The target is a universal stress protein from Halobacteria. Its binding site centres on a mostly hydrophobic strand near the C-terminus, flanked by helices and a long loop.

Target sequence: MTYENVLVTTDGSGGVQDSVTQALEIAERANATVHALYVVDDSVRRRVAAAAWPSDDIRVEAENAVASIGGAASRAGLDAETEIREGTPADEILAYVDEHDVDLVVMGTHGRTGPERAVLGSTTERVLRRADVPVLVVRATEHPA

Starting binder, 69 residues: GPGDVYAAFVDDPDDGEPVRVTADNVDEFVERLPDRPLNLVVPPELAPEAADARTSPEKAAAFLRKVLQ

Here is the predicted structure of the unmutated complex.
Amino acid sequence: MTYENVLVTTDGSGGVQDSVTQALEIAERANATVHALYVVDDSVRRRVAAAAWPSDDIRVEAENAVASIGGAASRAGLDAETEIREGTPADEILAYVDEHDVDLVVMGTHGRTGPERAVLGSTTERVLRRADVPVLVVRATEHPA
Amino acid sequence: GPGDVYAAFVDDPDDGEPVRVTADNVDEFVERLPDRPLNLVVPPELAPEAADARTSPEKAAAFLRKVLQ
Repeated sequence: MTYENVLVTTDGSGGVQDSVTQALEIAERANATVHALYVVDDSVRRRVAAAAWPSDDIRVEAENAVASIGGAASRAGLDAETEIREGTPADEILAYVDEHDVDLVVMGTHGRTGPERAVLGSTTERVLRRADVPVLVVRATEHPA
Repeated sequence: GPGDVYAAFVDDPDDGEPVRVTADNVDEFVERLPDRPLNLVVPPELAPEAADARTSPEKAAAFLRKVLQ
């Protein structure tokens, strides 16, 4: 049995780059469809509504992040689906899993606002506890440039 | 380091807290593996092998023993 639909989640930060890289390698080995999902957290949306942050910058970041993954998947000869959602990240990830028959979720240990060295971030922990499909969590490593 | 592998079971009604698997507990841990995929927390270099190991309890046991011993 090999995976058919691999979901990788991203927030565009360097903290998830290792999980993205490994998700692509896993999908390539299985010849799976790669699903790239970026969830804009509701707290970011509230700050934009209060005129704290430009909404166009967040949308561009999200588009670039999923397009980068989709492009890498296509260059590897894989089908790719990219999507941006707004909401509570764990809830939107779990909904995506159900809606697209995802059979593997690949995540990092922390997101854009979480501790860089934490074993699990809050979104990752909530997905791990609630998903009814396997979740592979890839620890972020430090990569001095 | 190599001691940063954690495992949890899918659909665990006891909240599925991740368990740190180490050289000290790996033999006991693998004796209890259910016939279902594991959730694993691994460093990046182990991710492809970990993904393959989740296909059976035998592969999971072999993987954990290899990387932790």

Every structure here is modelled, and every effect on binding is a computational judgment of the interface rather than a measurement. Each trial mutates the best binder so far, the current lead, and is compared with it.

## Trial 1: V10P

Binder V10 sits in a loop, grazing target residues A131 to P134. The bottom line on V10P is improved predicted binding, and it becomes the current lead. The proline makes no steady contact, but binder Y6 and R20 gain hydrogen bonds to the target's long loop. Proline restricts the backbone, which may help position them.

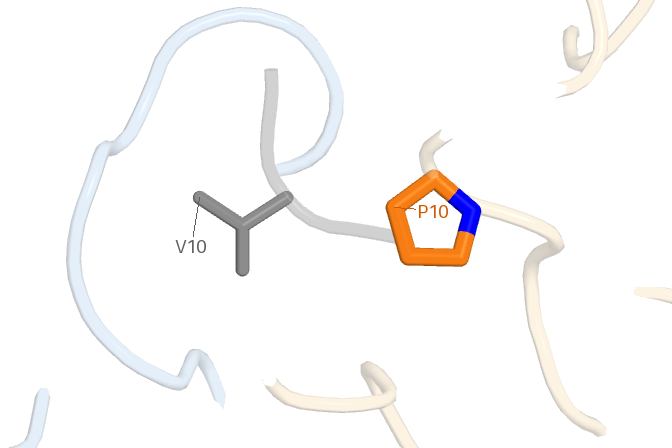
V10P, with the old binder laid onto the new pose: old side chain gray, new one orange, and no target residue (blue elsewhere) close enough to draw. The close-ups each come from a single predicted structure, whose polar contacts are dashed; the text follows the consensus of the predictions, so the two can differ.

## Trial 2: L40E

L40, in the binder's second strand, pairs backbone to backbone with target V135 and V137. Against the current lead, L40E is predicted to bind far worse and is dropped. The variant cannot be placed reliably on the target. A charge probably disrupts the hydrophobic packing that supports this strand.

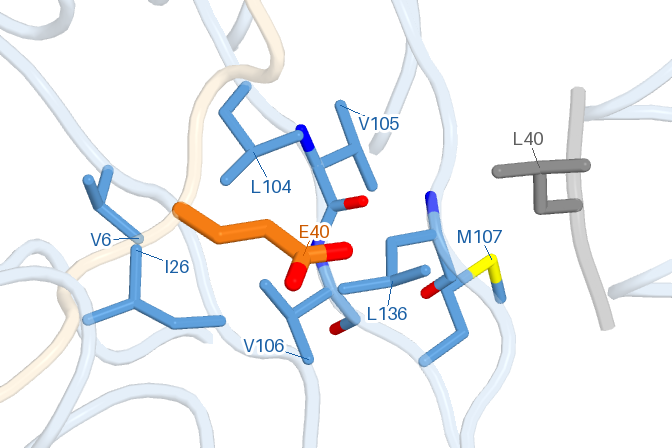
L40E laid onto the earlier design's pose, with target I26, L104 and L136.

## Trial 3: A51V/T55S

In the binder's second helix, A51 rests against target I26 and hydrogen-bonds through its backbone to target Y3, which binder T55 just brushes. A51V/T55S sharply reduces modelled affinity, so neither mutation is kept. The valine touches target Y3, I26, L104 and L136 but loses the hydrogen bond, while the serine grazes target M1. Crowding is plausible, though the two effects cannot be separated.

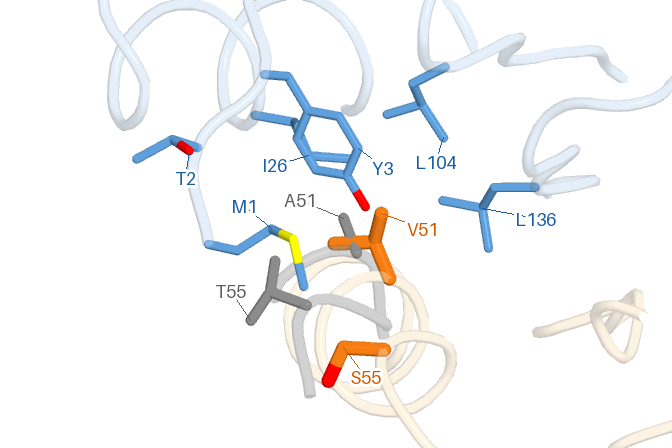
A51V/T55S with target M1, Y3, I26, L104 and L136.

## Trial 4: Y6E

Y6, in the binder's first strand, lies against target T113, R117 and A118 and hydrogen-bonds to the G114 backbone. Introducing Y6E leaves predicted affinity about the same, and tyrosine stays. The glutamate bonds to the target's A118 backbone and gains a salt bridge to R139 as binder D4 loses its own. Gains and losses may cancel.

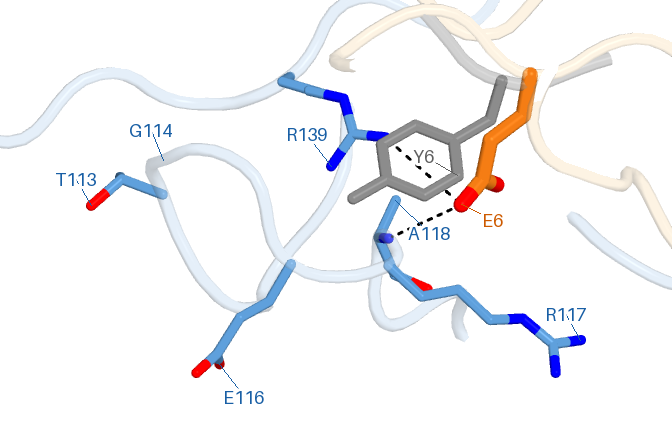
Y6E with target T113, G114, R117, A118 and R139.

## Trial 5: L40I

Binder L40, paired with target V135 and V137, becomes its isomer isoleucine. Following L40I, the modelled complex shows severely impaired binding, so leucine stays. Only the bond to V137 survives. Hydrophobicity alone seems insufficient: branching next to the backbone may shift how the strand sits.

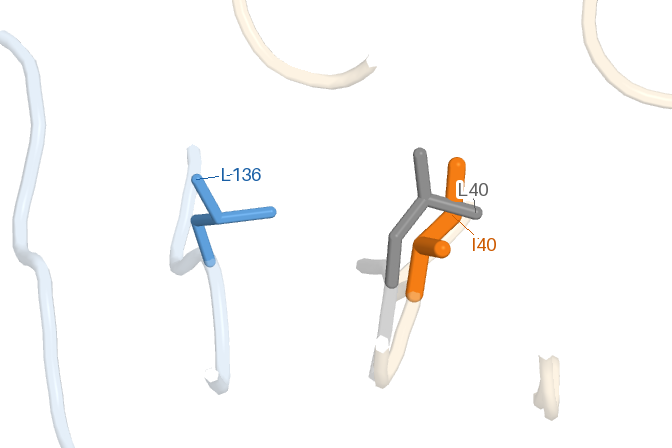
L40I with target L136.

## Trial 6: E17V/P37R

Both positions lie in binder loops. E17 touches target R117 and V119 and sits near the like-charged E125, while binder P37 contacts target P134. In the prediction, E17V/P37R seems to help binding and becomes the current lead. The valine still touches R117, and the arginine has no steady partner. Relief of charge repulsion could explain the gain, but this trial isolates neither mutation.

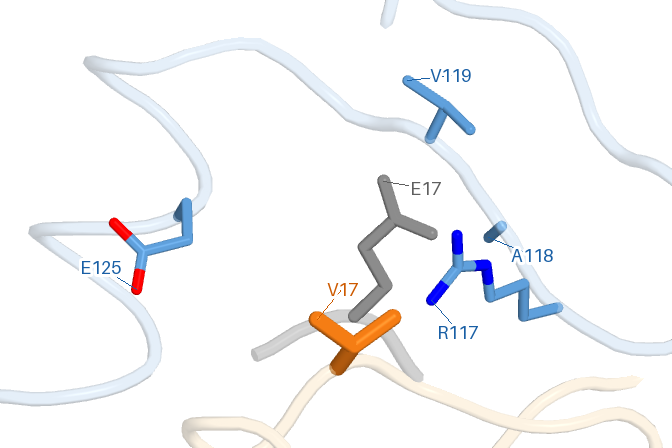
E17V with target R117, V119 and E125.

## Trial 7: L68A

L68, in the binder's third helix, has no lasting contact with the target. The verdict on L68A is better predicted binding, and it is carried forward. Alanine makes no steady contact either, although binder Y6 now reaches target E116. The contacts do not readily explain the gain.

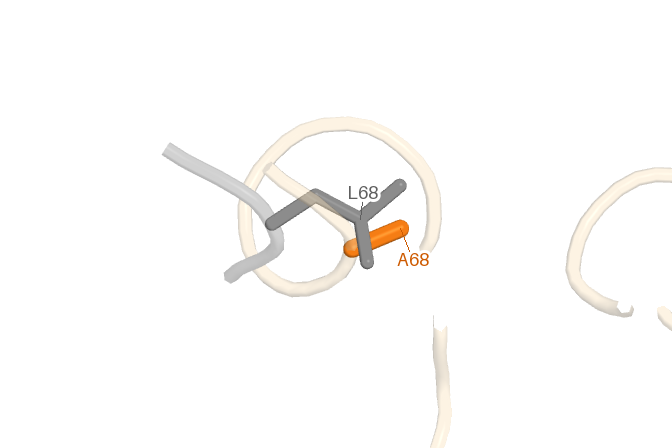
L68A, with no target residue close enough to draw.

## Trial 8: G1T/N39L

The backbone of binder G1 bonds to target R139. N39, in the binder's second strand, touches target L128 and hydrogen-bonds to the backbones of L128 and V135. Compared with the current lead, G1T/N39L has worse computed binding and is set aside. Threonine keeps the R139 bond, whereas leucine touches L128 without either hydrogen bond. Losing the amide is a likely cause, though G1T may contribute.

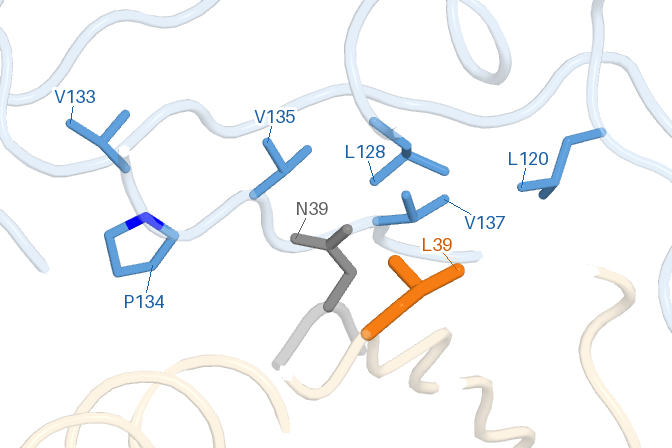
N39L with target L120, L128 and V135.

## Trial 9: N39A/A68L

This pair shortens binder N39, bonded to target L128 and V135, and restores leucine at binder A68, which lacks steady target contact. N39A/A68L is predicted to reduce affinity and is not kept. The new alanine touches L128 but loses both hydrogen bonds, and the leucine stays off the interface. Since A68L undoes an earlier gain, either mutation could be responsible.

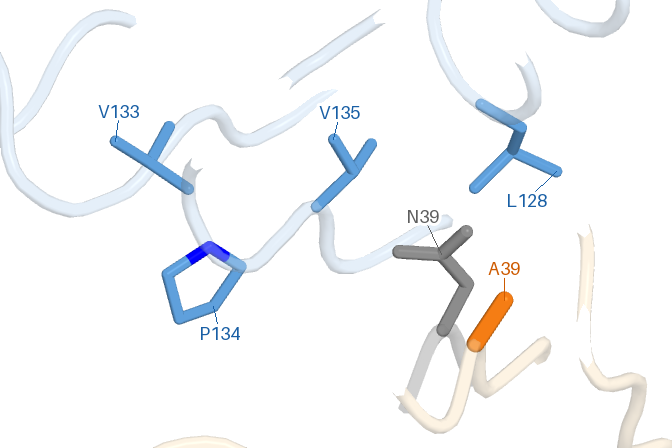
N39A with target L128 and V135.

## Trial 10: V19Y

Binder loop residue V19 only skims target E116 and R117. Introducing V19Y leaves modelled affinity essentially unchanged, so valine remains. The tyrosine settles against R117, but this extra contact apparently adds little.

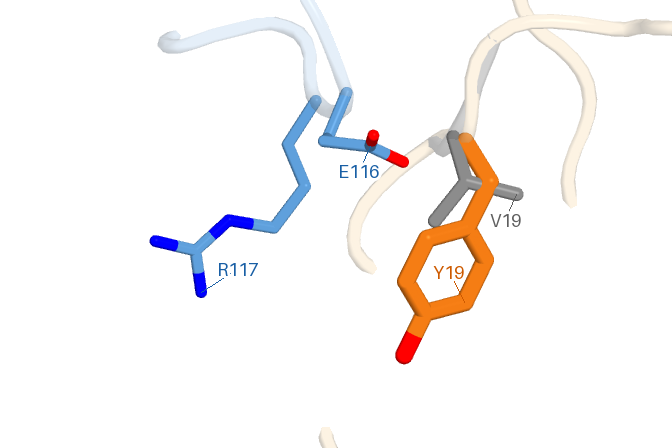
V19Y with target E116 and R117.

## Trial 11: R54V

R54, in the binder's second helix, leans on target P134. Following R54V, the complex shows improved predicted binding, and the mutation joins the current lead. Valine keeps that contact, while binder R37 gains hydrogen bonds to the backbones of target A131 and D132. A compact nonpolar side chain may suit the proline surface better than a long, charged one.

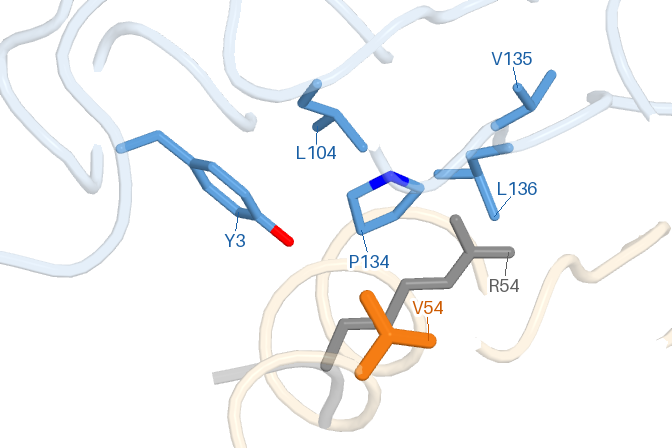
R54V with target Y3, L104, P134 and L136.

## Trial 12: L40F

An aromatic ring replaces the side chain of binder L40, whose backbone pairs with target V135 and V137. As modelled, L40F seems to hurt binding and is dropped. The V135 bond disappears, as it did with isoleucine. Full strand pairing probably depends on leucine's particular shape.

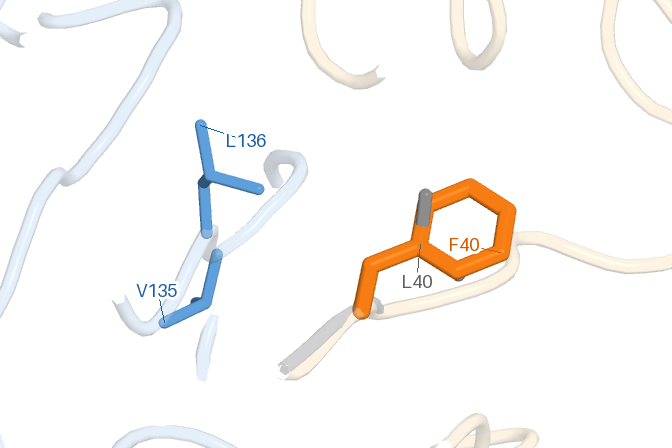
L40F with target V135 and L136.

## Trial 13: R37P

Binder R37 now lies along target D132, V133 and P134 and bonds to the backbone from A131 to V133. The bottom line on R37P is that predicted binding is about the same, and arginine stays. Proline keeps the packing without the hydrogen bonds, so those bonds seem dispensable. This also suggests that E17V supplies the gain in trial 6.

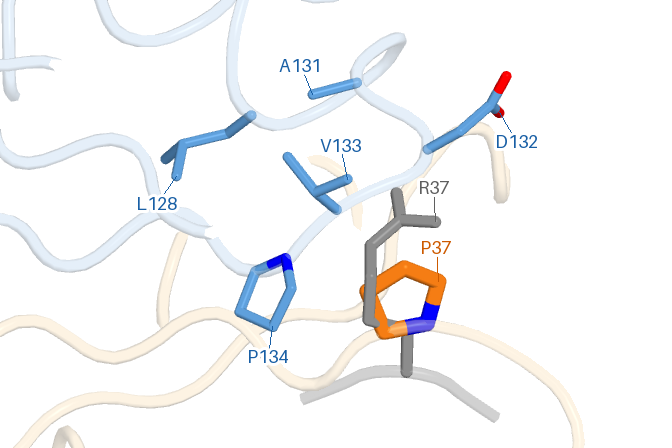
R37P with target A131, D132, V133 and P134.

## Trial 14: V42W

V42, in the binder's second strand, touches target L136 and pairs with the backbones of V137 and R139. Set against the current lead, V42W is predicted to bind far worse and is discarded. No dependable binding arrangement emerges. Tryptophan is probably too bulky to let the strands meet.

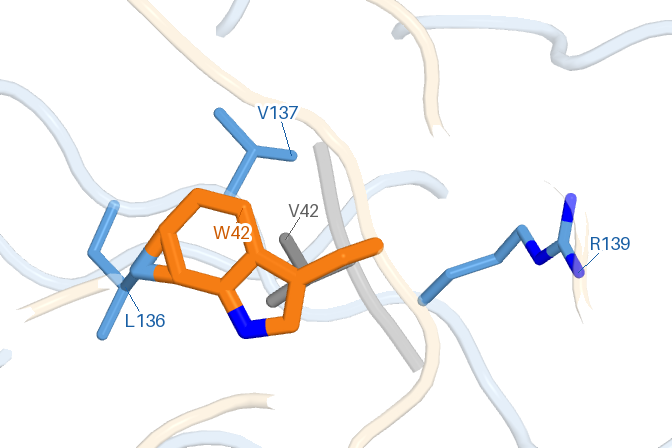
V42W with target L136, V137 and R139.

## Trial 15: A50Q

A50, in the binder's second helix, makes only glancing contact with target L136. A50Q is a strongly affinity-reducing mutation in the model, so alanine stays. The binder's position on the target becomes uncertain. Despite the light contact, there may be no room here for a longer, polar side chain.

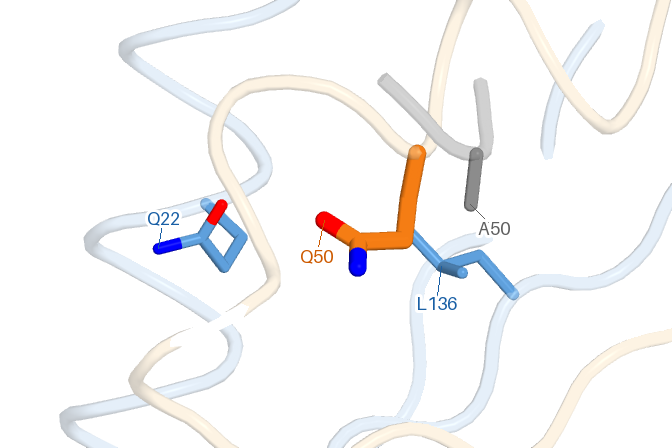
A50Q with target Q22 and L136.

## Trial 16: P18L

Binder loop residue P18 nestles against target A118 and L120, sharing a backbone hydrogen bond with A118. Introducing P18L greatly lowers predicted affinity, and proline is retained. Leucine keeps the bond and the L120 contact but not the A118 packing, and binder P10, N39 and V41 also lose contacts. The rigid ring may hold the loop in a shape that supports the wider interface.

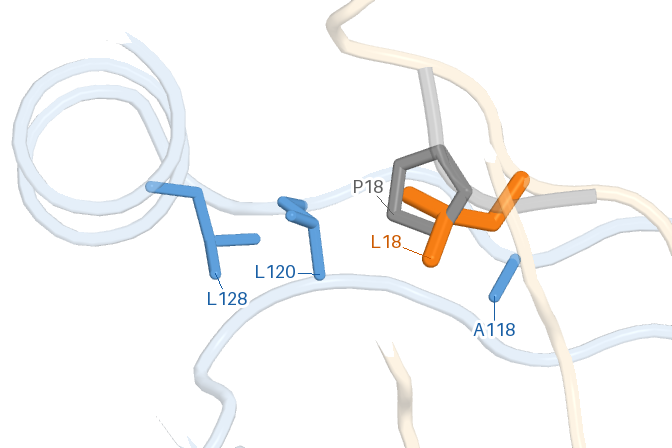
P18L with target A118, L120 and L128.

## Trial 17: N39W

Binder N39 both touches and hydrogen-bonds to target L128 and V135. Following N39W, the modelled complex shows impaired binding, so asparagine stays. Tryptophan contacts target L120 and L128 but makes neither bond. This single mutation supports the inference that the amide matters, consistent with the leucine and alanine variants.

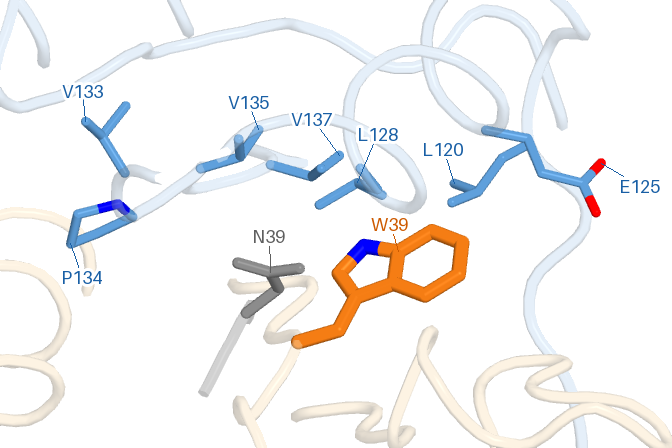
N39W with target L120, L128 and V135.

## Trial 18: P48L

P48, in the binder's second helix, rests on target E25 and R29. P48L seems binding-neutral in the prediction and is not adopted. Leucine keeps the R29 contact and trades E25 for I26, suggesting that this helical surface accepts more than one nonpolar shape.

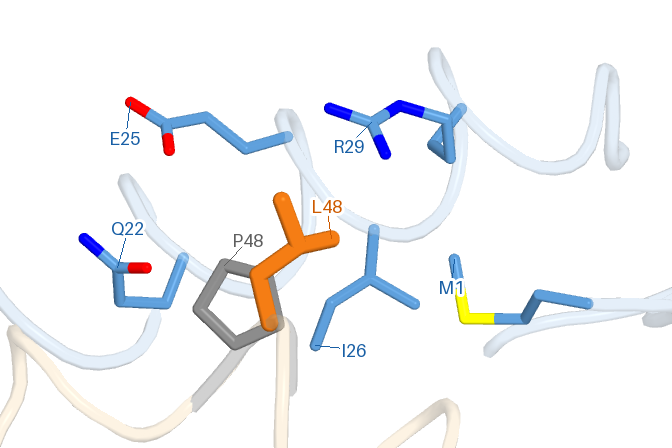
P48L with target E25, I26 and R29.

## Trial 19: R37I

Binder R37, which touches and bonds to the target loop spanning A131 to P134, becomes isoleucine. The verdict on R37I is little change in predicted binding, so the current lead stands. Like proline, isoleucine contacts target D132, V133 and P134 without hydrogen bonds. Packing appears to be enough here.

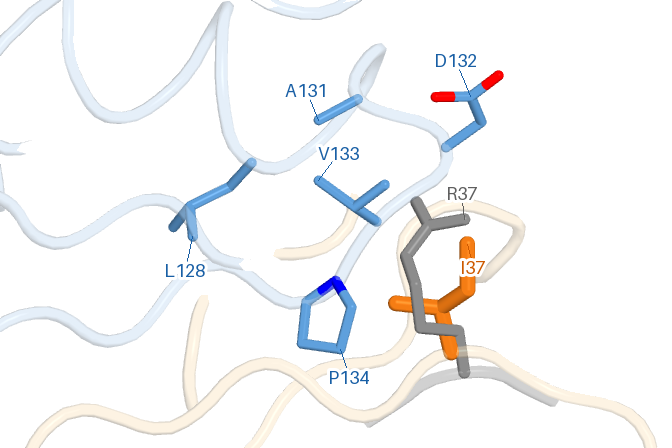
R37I with target A131, D132, V133 and P134.

## What this target wants

The best design carries V10P/E17V/P37R/R54V/L68A. It is predicted to bind far better than the start, with a confidently modelled interface.

Final binder: GPGDVYAAFPDDPDDGVPVRVTADNVDEFVERLPDRRLNLVVPPELAPEAADAVTSPEKAAAFLRKVAQ

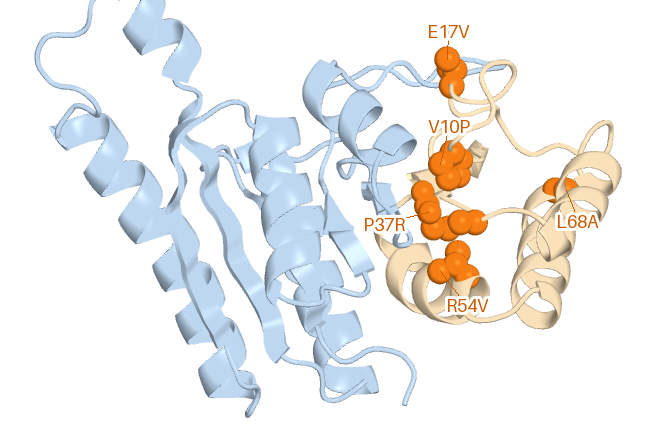
The final complex, with the target pale blue, the binder pale orange and side chains that differ from the start as orange spheres.

The predictions favor a binder strand, positions 39 to 42, paired with the target from V135 to R139. They prefer asparagine at 39 to bond with the target backbone, leucine at 40 over charged, beta-branched or aromatic alternatives, and compact valine over tryptophan at 42.

Around that strand, they favor prolines at binder positions 10 and 18, and probably an uncharged residue at 17, near target E125. The binder's second helix does best with valine at 54 against target P134 and small alanine at 50, likely at 51 too. Alanine at 68 is also preferred, for unclear reasons.

Binder positions 6, 19, 37 and 48 tolerate the substitutions tried. The main things to avoid are disturbing the strand pairing, replacing the proline at 18, and adding bulk where the binder sits close to target L136.